Editing a minibinder against a bacterial collagen-like protein

The target, a bacterial collagen-like protein: MDYHKHNKSCCCCNHGMQGKPGPQGPRGPQGEPGQGVRPSYFNAVMQGGFQDVIPEGDVNFLLAVQSGDFSFSPNTAEIVVNTEGIYRIDYSLLIRPGTGLLNIAYAVAINGLENPLSFFGTYSDEQSGSQRTELTGMFITPIAAGSTVVLRNKSSTADYLAGTGIDHQAVNHASILLQRIA

The starting 66-residue minibinder: MFTLSGLSPEEQQEVLEAVKEFKAEIDDEMLDDDGNIKPGYTKEEYEEEKKVMQKFLQEIIKEIKQ

The predicted pose of the binder on its target:
């Protein structure tokens, strides 16, 4: 990964003034802040099976596809973001409500603190055990390098997430995407 | 169905062990201590979950062997 191939260039940049000369520098071999933003992405899913997420518990994911800027172990909850940036975060859950009332909220906790823009919920008072209800959320937030990220149950009751076969397919019952946008 | 190609061999093995555990947990989740289907599930759901998870496990095994 070379960040600094040389470039004897000219000078960009700056403005003129009369401007004269300069500056362009050849590119100096000096390091420059603000190299362009390269893609940085992480998408984890939990496919198949069940998970019981207790109040204040965190959602596990089975595996992830990523750019290499994240630390994550299969079948765990915690994602470490190794590259600072502004991130779009999307998440989804497939919930098997029990009987009667579904009244739930989830949030994303960054360094142990729930981000206030990440709270999403759903409500139903006529659920049955055969239903599956989807909850999704999406928000944008800055994240510092080294931060931990989890998807957390903020409800007062446990939830079953279930990827029971749909037309004989194992489907995701949890998913999260972190995409660096700046 | 899906690919493990972005994972290290160690990560692939961790996925395999997790899916084996998911399959083994079906009975704990869906059957009571006497082996009867728990309230909230049907026998048809239990049989389908077992079939789907066995198929999923076999797909993971095939992907690891390449």

The binder began with two helices laid across the target's strands and loops. Helix 1 ran from target Pro74 and Asn75, past Leu62 and Leu63, to the aromatic pair Phe50 and Tyr160. Helix 2 covered target Gln47, Gly48 and the loop from Thr164 to Ala170, while the binder's connecting loop met target Arg96.

All structures and binding outcomes here were computed, not measured. Every edit is in the binder, and each mutant was compared with the parent, meaning the best design at that point.

The first mutant was Ala18→Arg, at a helix 1 alanine that rested on target Asn75. Under this edit, the interface was predicted to become weaker, so the starting design stayed. The mutant had no reliable bound structure, though the long side chain may have been hard to accommodate in this setting.

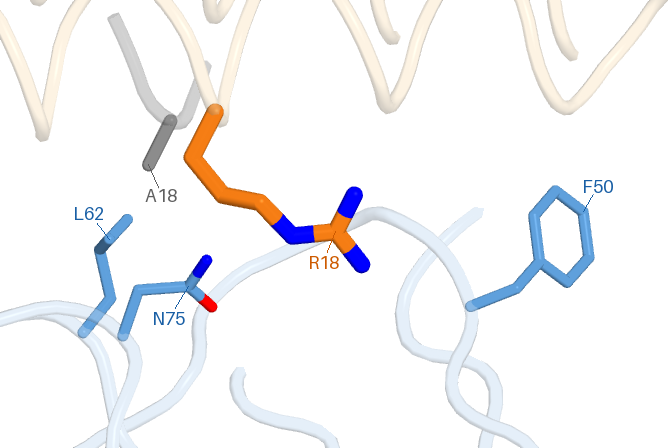
Ala18→Arg near target Phe50, Leu62 and Asn75, with the old side chain gray, the new one orange and target residues blue. These views use one predicted model apiece and draw its polar contacts as dashes; the discussion ignores those that don't recur across predictions.

Phe2→Tyr + Glu49→Asp changed an N-terminal residue lying on target Leu63 and a helix 2 residue against target Phe50 and Thr164. This mutant's predicted binding was weaker than the parent's, and it was dropped. Its placement was uncertain, leaving no way to separate the added hydroxyl from the shortened acid.

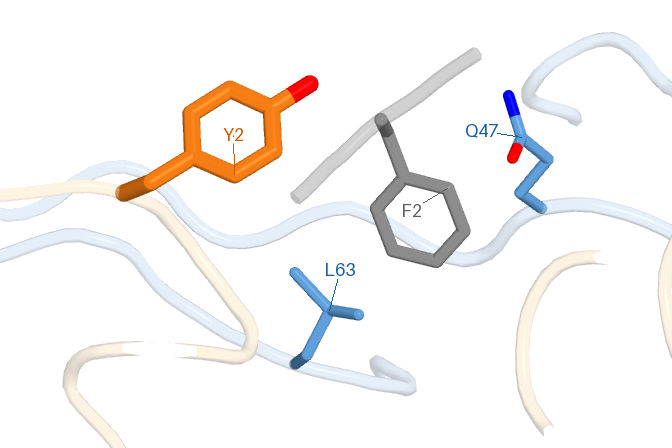
Phe2→Tyr laid onto the parent's pose, near target Gln47 and Leu63.

Next came Glu29→Arg + Glu48→Asp + Glu49→Ser + Phe56→Tyr. In helix 1, Glu29 touched target Phe50 and hydrogen-bonded to Tyr160. In helix 2, Glu48 hydrogen-bonded to target His168, Glu49 met target Phe50 and Thr164, and Phe56 lay on target Gln47 and Leu62. For this set, the model expected binding to rise, and the mutant became the parent.

Arg29 lay against both target aromatics and formed a salt bridge with target Asp52. Asp48 kept the histidine bond and added bonds to the backbone of target Gly165 and His168. Ser49 hydrogen-bonded to target Thr164, and Tyr56 to target Gln47. Elsewhere, binder Glu45 gained a salt bridge with target Arg132. Shorter polar side chains plausibly let helix 2 settle against the loop, but no single edit could take the credit.

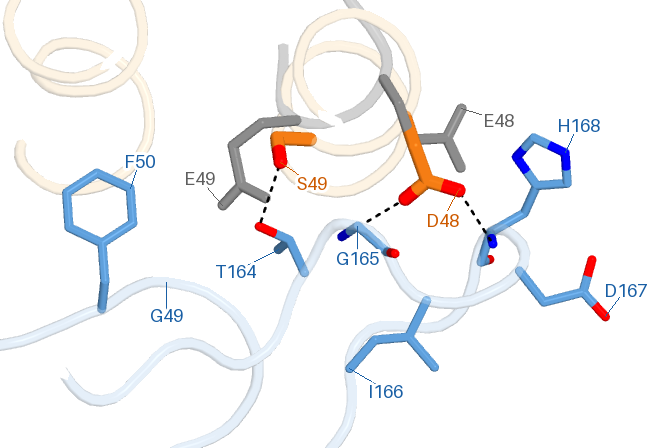
Glu48→Asp + Glu49→Ser beside target Phe50, Thr164, Gly165 and His168.

Glu11→Gln removed a charge from a helix 1 residue touching target Pro74. Looking at this edit, the predicted effect on binding was neutral, and the parent stayed. Glutamine made the same contact, suggesting that it did not depend on charge.

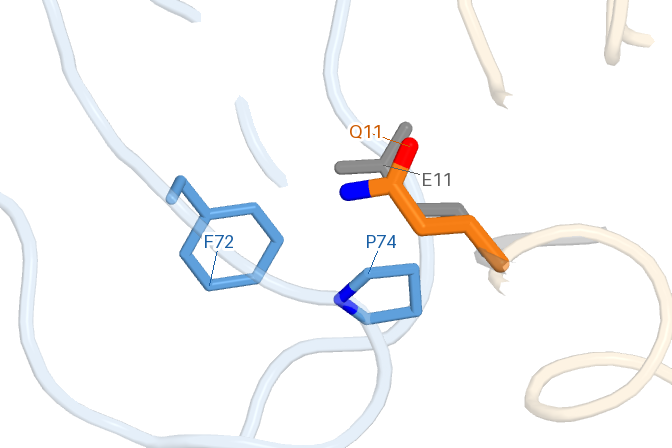
Glu11→Gln near target Phe72 and Pro74.

Glu14→Gly + Arg29→Asn + Asp48→Glu + Val52→Ile involved both helices. Glu14 grazed target Pro74, Arg29 paired with target Asp52, Asp48 held target Gly165 and His168, and Val52 sat among target Thr164, His168, Gln169 and Ala170. Predicted affinity worsened sharply, and the edits were discarded.

Asn29 still touched target Phe50 but lost Asp52 and Tyr160. Glu48 lost the bond to target Gly165, and Ile52 shifted off target Thr164 and Gln169. These losses probably added up, and glycine may also have loosened helix 1.

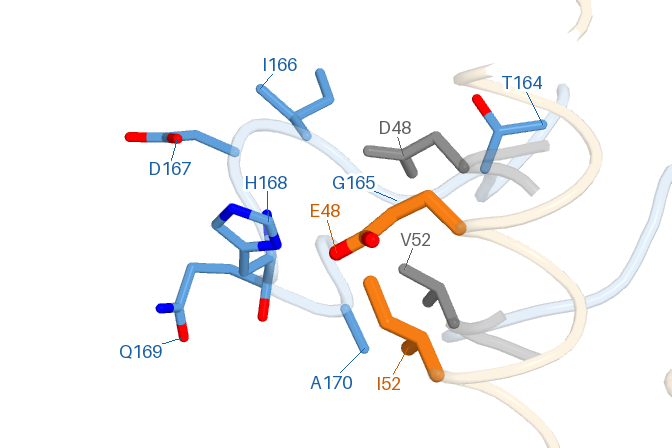
Val52→Ile + Asp48→Glu against the target loop from Thr164 to Ala170.

In Leu4→Ile + Glu11→Gln + Glu45→Arg + Val52→Leu, the old Leu4 skimmed target Leu63 and Glu11 touched target Pro74. On helix 2, Glu45 bridged target Arg96 and Arg132, and Val52 nestled by target His168. Modelled binding deteriorated greatly versus the parent, which was kept. No dependable pose emerged. Placing an arginine opposite two arginines was the likeliest problem, although it was not tested alone.

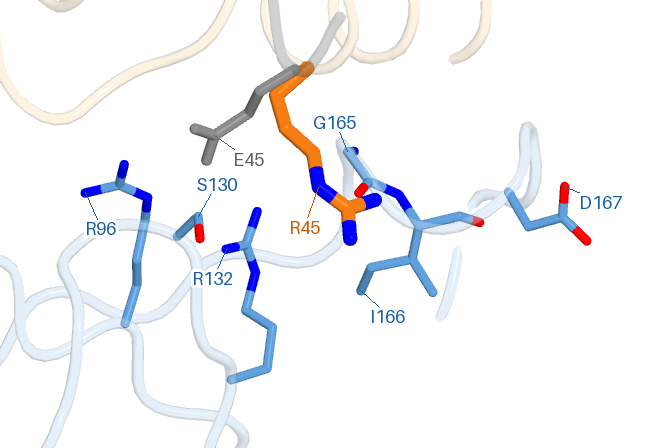
Glu45→Arg laid onto the parent's pose, near target Arg96, Arg132 and Asp167.

Val15→Ile + Asp48→Glu added one carbon to each side chain. Val15, in helix 1, fitted among target Leu62, Leu63 and Pro74, while Asp48 bonded to target Gly165 and His168. Under this pair, the interface was predicted to become much weaker, and neither edit was kept. The model could not place the binder with confidence. Either position may have had little room for a larger residue.

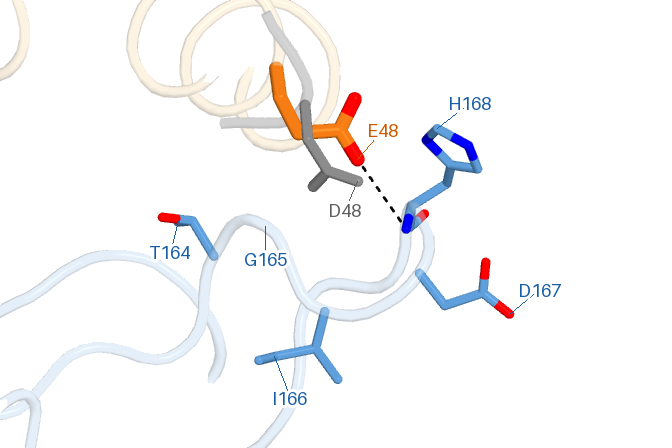
Asp48→Glu beside target Gly165, Asp167 and His168.

Arg29→Ser changed only the residue that lay on target Phe50 and Tyr160 and paired with Asp52. For this edit, the model expected binding to fall steeply, so arginine stayed. There was no trustworthy structure to inspect, but serine presumably lacked both the reach to cover the rings and the charge to engage the acid.

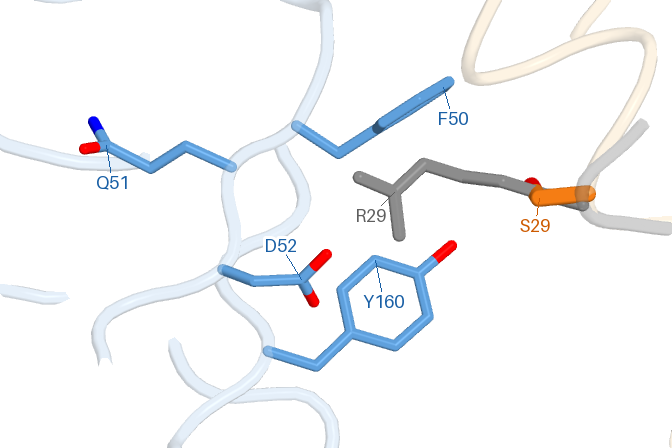
Arg29→Ser laid onto the parent's pose, near target Phe50, Asp52 and Tyr160.

Met53→Phe replaced a helix 2 residue lying over target Gly48, Gly49 and Thr164. Here the computed verdict on binding was strongly unfavorable, and methionine stayed. The bound arrangement was unresolved. A flexible chain can follow the exposed backbone of two glycines, where a rigid ring probably fitted poorly.

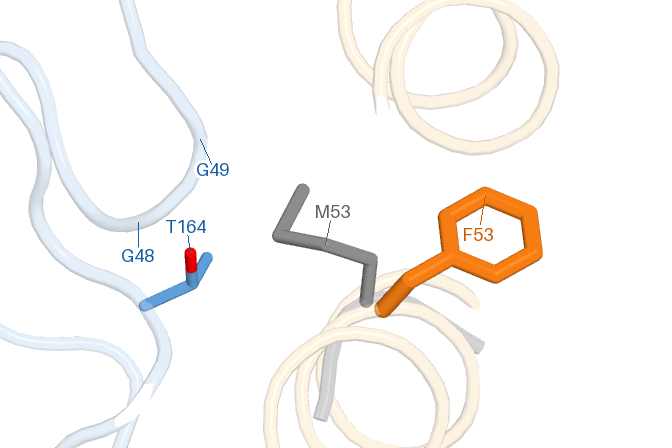
Met53→Phe near target Gly48, Gly49 and Thr164.

Then came Phe22→Gln, at a helix 1 ring touching target Met46 and Gly49. Predicted affinity improved, and this mutant became the parent. Gln22 kept only the contact with target Gly49, so the contacts did not explain the gain. A slimmer, polar residue may simply have sat more easily beside the target backbone.

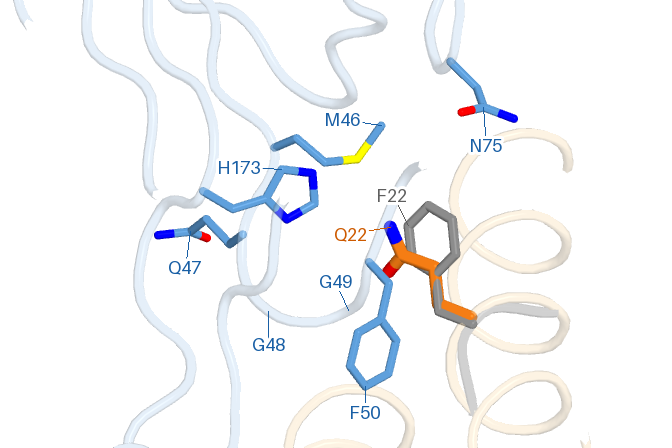
Phe22→Gln near target Met46, Gly49 and Phe50.

Gln22→Phe + Asp48→Glu restored the ring beside target Gly49 and lengthened the acid that held target Gly165 and His168. This mutant's predicted binding was far weaker than the parent's, and it was dropped, with no reliable pose. The loss seemed larger than undoing the previous step would explain, which pointed to the longer acid fitting the loop less well.

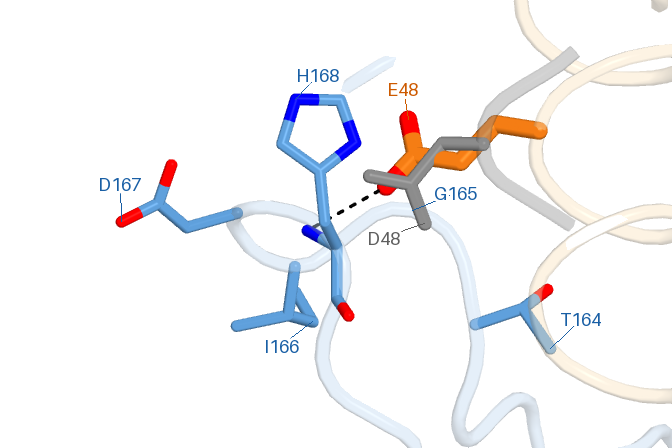
Asp48→Glu alongside the target loop from Thr164 to His168.

Ile37→Val trimmed a residue in the connecting loop that had no lasting contact with the target. Modelled binding held steady, and the parent stayed. Valine made no stable contact either, which probably explained the indifference.

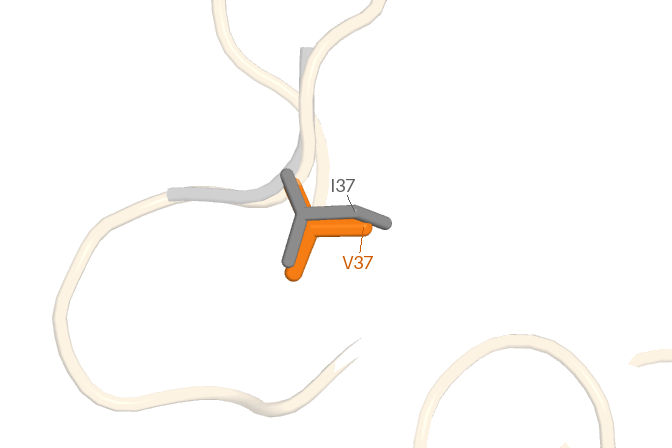
Ile37→Val, with no target residue close enough to draw.

Leu7→Phe + Glu45→Arg altered a loop residue on target Pro74 and the acid bridging target Arg96 and Arg132. Under these edits, the interface was predicted to become far weaker, and both were discarded. No convincing complex emerged. Charge repulsion again fitted the result, though the bulkier Phe7 could have contributed.

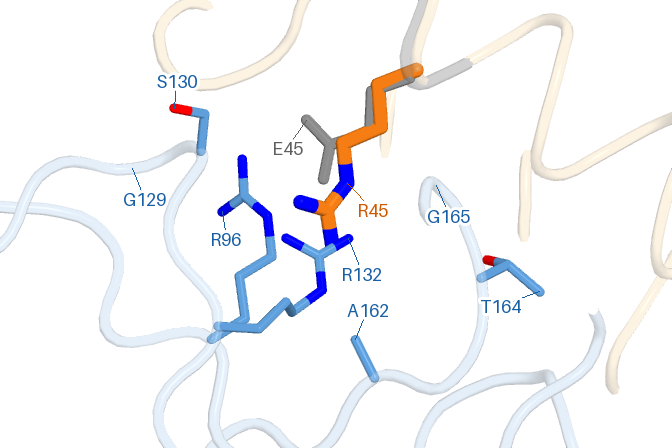
Glu45→Arg laid onto the parent's pose, near target Arg96, Ser130 and Arg132.

Glu14→Gln neutralized a helix 1 residue that only brushed target Pro74. This mutant's predicted binding was on par with that of the parent, which stayed. Glutamine was equally peripheral, so the charge apparently mattered little.

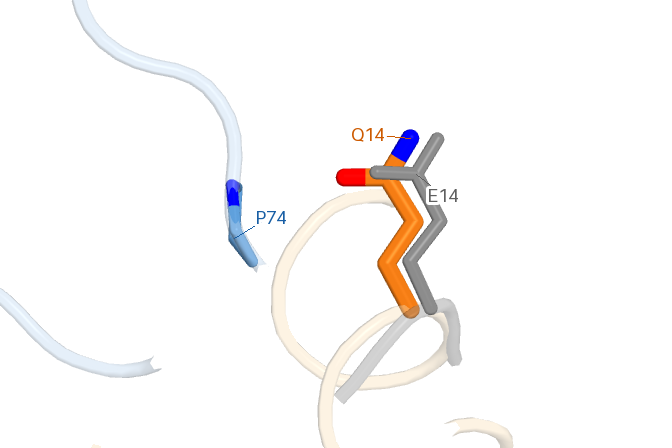
Glu14→Gln near target Pro74.

Leu4→Gln + Glu11→Phe + Glu14→Lys + Tyr56→Phe followed. Leu4 grazed target Leu63, Glu11 touched target Pro74 with Glu14 at its fringe, and Tyr56 hydrogen-bonded to target Gln47 and touched Ala170. For this set, the model expected binding to hold, and the parent stayed.

Phe11 lay on target Phe72 and Pro74, and Lys14 also reached the proline, while Gln4 had no persistent contact. Phe56 kept its packing but lost the hydrogen bond. Gains and losses may have cancelled, or all may have been small.

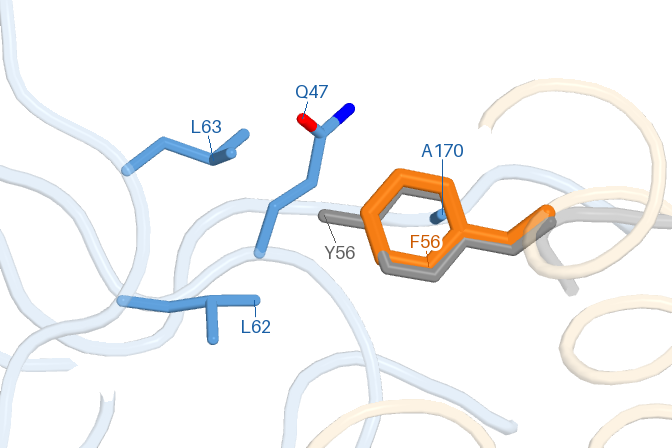
Tyr56→Phe near target Gln47, Leu62 and Ala170.

Phe2→Lys replaced an N-terminal ring that by now only skimmed target Gln47. Looking at this edit, the computed binding verdict was neutral, and it was not adopted. Lysine found no steady partner, consistent with a position that contributed little in this parent.

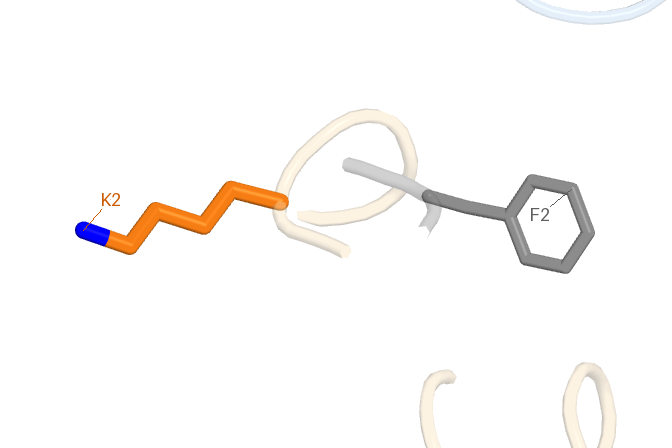
Phe2→Lys with the old binder laid onto the new pose and no target residue close enough to draw.

Next was Ala18→Arg + Ile26→Val, both in helix 1, where Ala18 touched target Asn75 and Ile26 touched target Phe50. Predicted affinity improved, and both edits were carried forward.

Arg18 hydrogen-bonded to target Asn75 and the backbone of Phe50, and lay against Leu62. Val26 stayed on target Phe50. On helix 2, Asp48 and Ser49 gained bonds to the backbone of target Asp167 and Gly165, respectively. Since Arg18 alone had weakened predicted binding in the starting design, its value apparently depended on context. The smaller Val26, or earlier edits such as Phe22→Gln one turn away, may have made room for it.

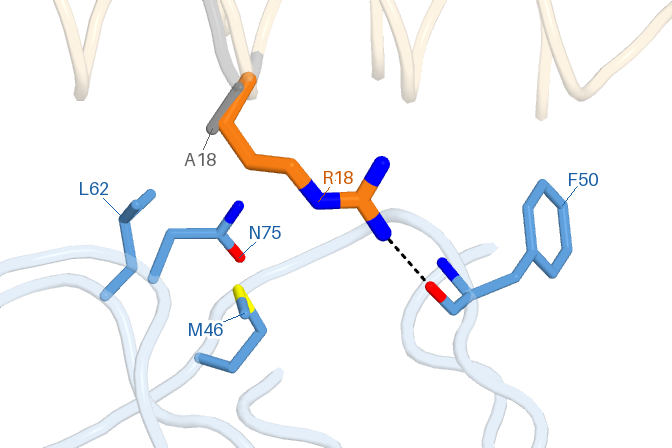
Ala18→Arg among target Met46, Phe50, Leu62 and Asn75.

Glu11→Phe + Gln22→Tyr put rings at positions touching target Pro74 and Gly49, respectively. Modelled binding deteriorated severely versus the parent, which was kept, and the mutant could not be placed reliably. Phe11 had been tolerated in another combination, so crowding by Tyr22 was the likelier cause.

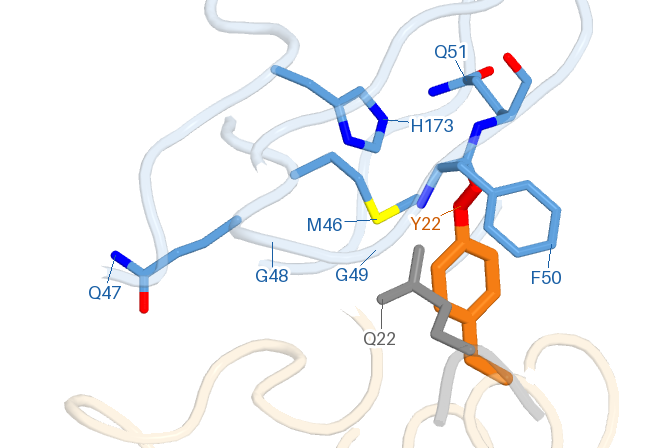
Gln22→Tyr near target Met46, Gly49 and Phe50.

The best design overall carried Ala18→Arg + Phe22→Gln + Ile26→Val + Glu29→Arg + Glu48→Asp + Glu49→Ser + Phe56→Tyr. It was predicted to bind far better than the start, with a confidently modelled interface.

Its sequence: MFTLSGLSPEEQQEVLERVKEQKAEVDDRMLDDDGNIKPGYTKEEYEDSKKVMQKYLQEIIKEIKQ

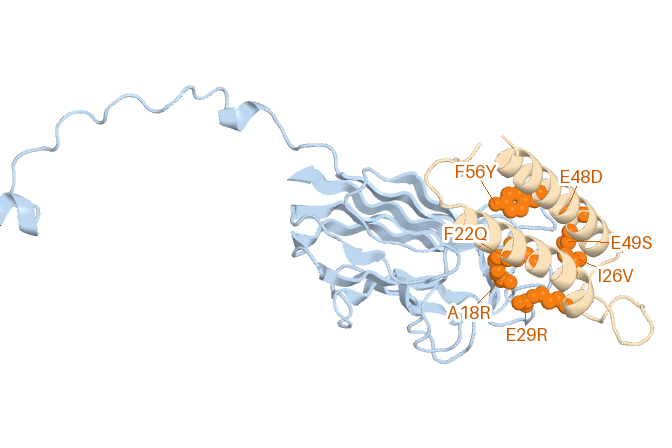
The whole final complex, with the target pale blue, the binder pale orange and side chains that differ from the start as orange spheres.

On binder helix 1, the predictions favored a long, positive side chain at position 29, covering target Phe50 and Tyr160 and pairing with Asp52. They preferred glutamine to an aromatic at 22, and Val15 remained on the target's Leu62, Leu63 and Pro74 patch. Arg18 supplied hydrogen bonds, but was favored only in a later design that also had Gln22 and Val26.

On helix 2, they favored an acid at 45 facing target Arg96 and Arg132, and short polar residues, Asp48 and Ser49, bonding to the target's Thr164 to His168 loop. Binder Val52 and the flexible Met53 supplied packing, as did a ring at 56, whose hydroxyl was not clearly needed. Binder positions 2, 11, 14 and 37 each tolerated a substitution.

The clearest things to avoid, by these predictions, were serine at 29 and phenylalanine at 53, each tested alone. Arginine at 45, glutamate at 48 and tyrosine at 22 also looked unfavorable, though that evidence came from combined edits.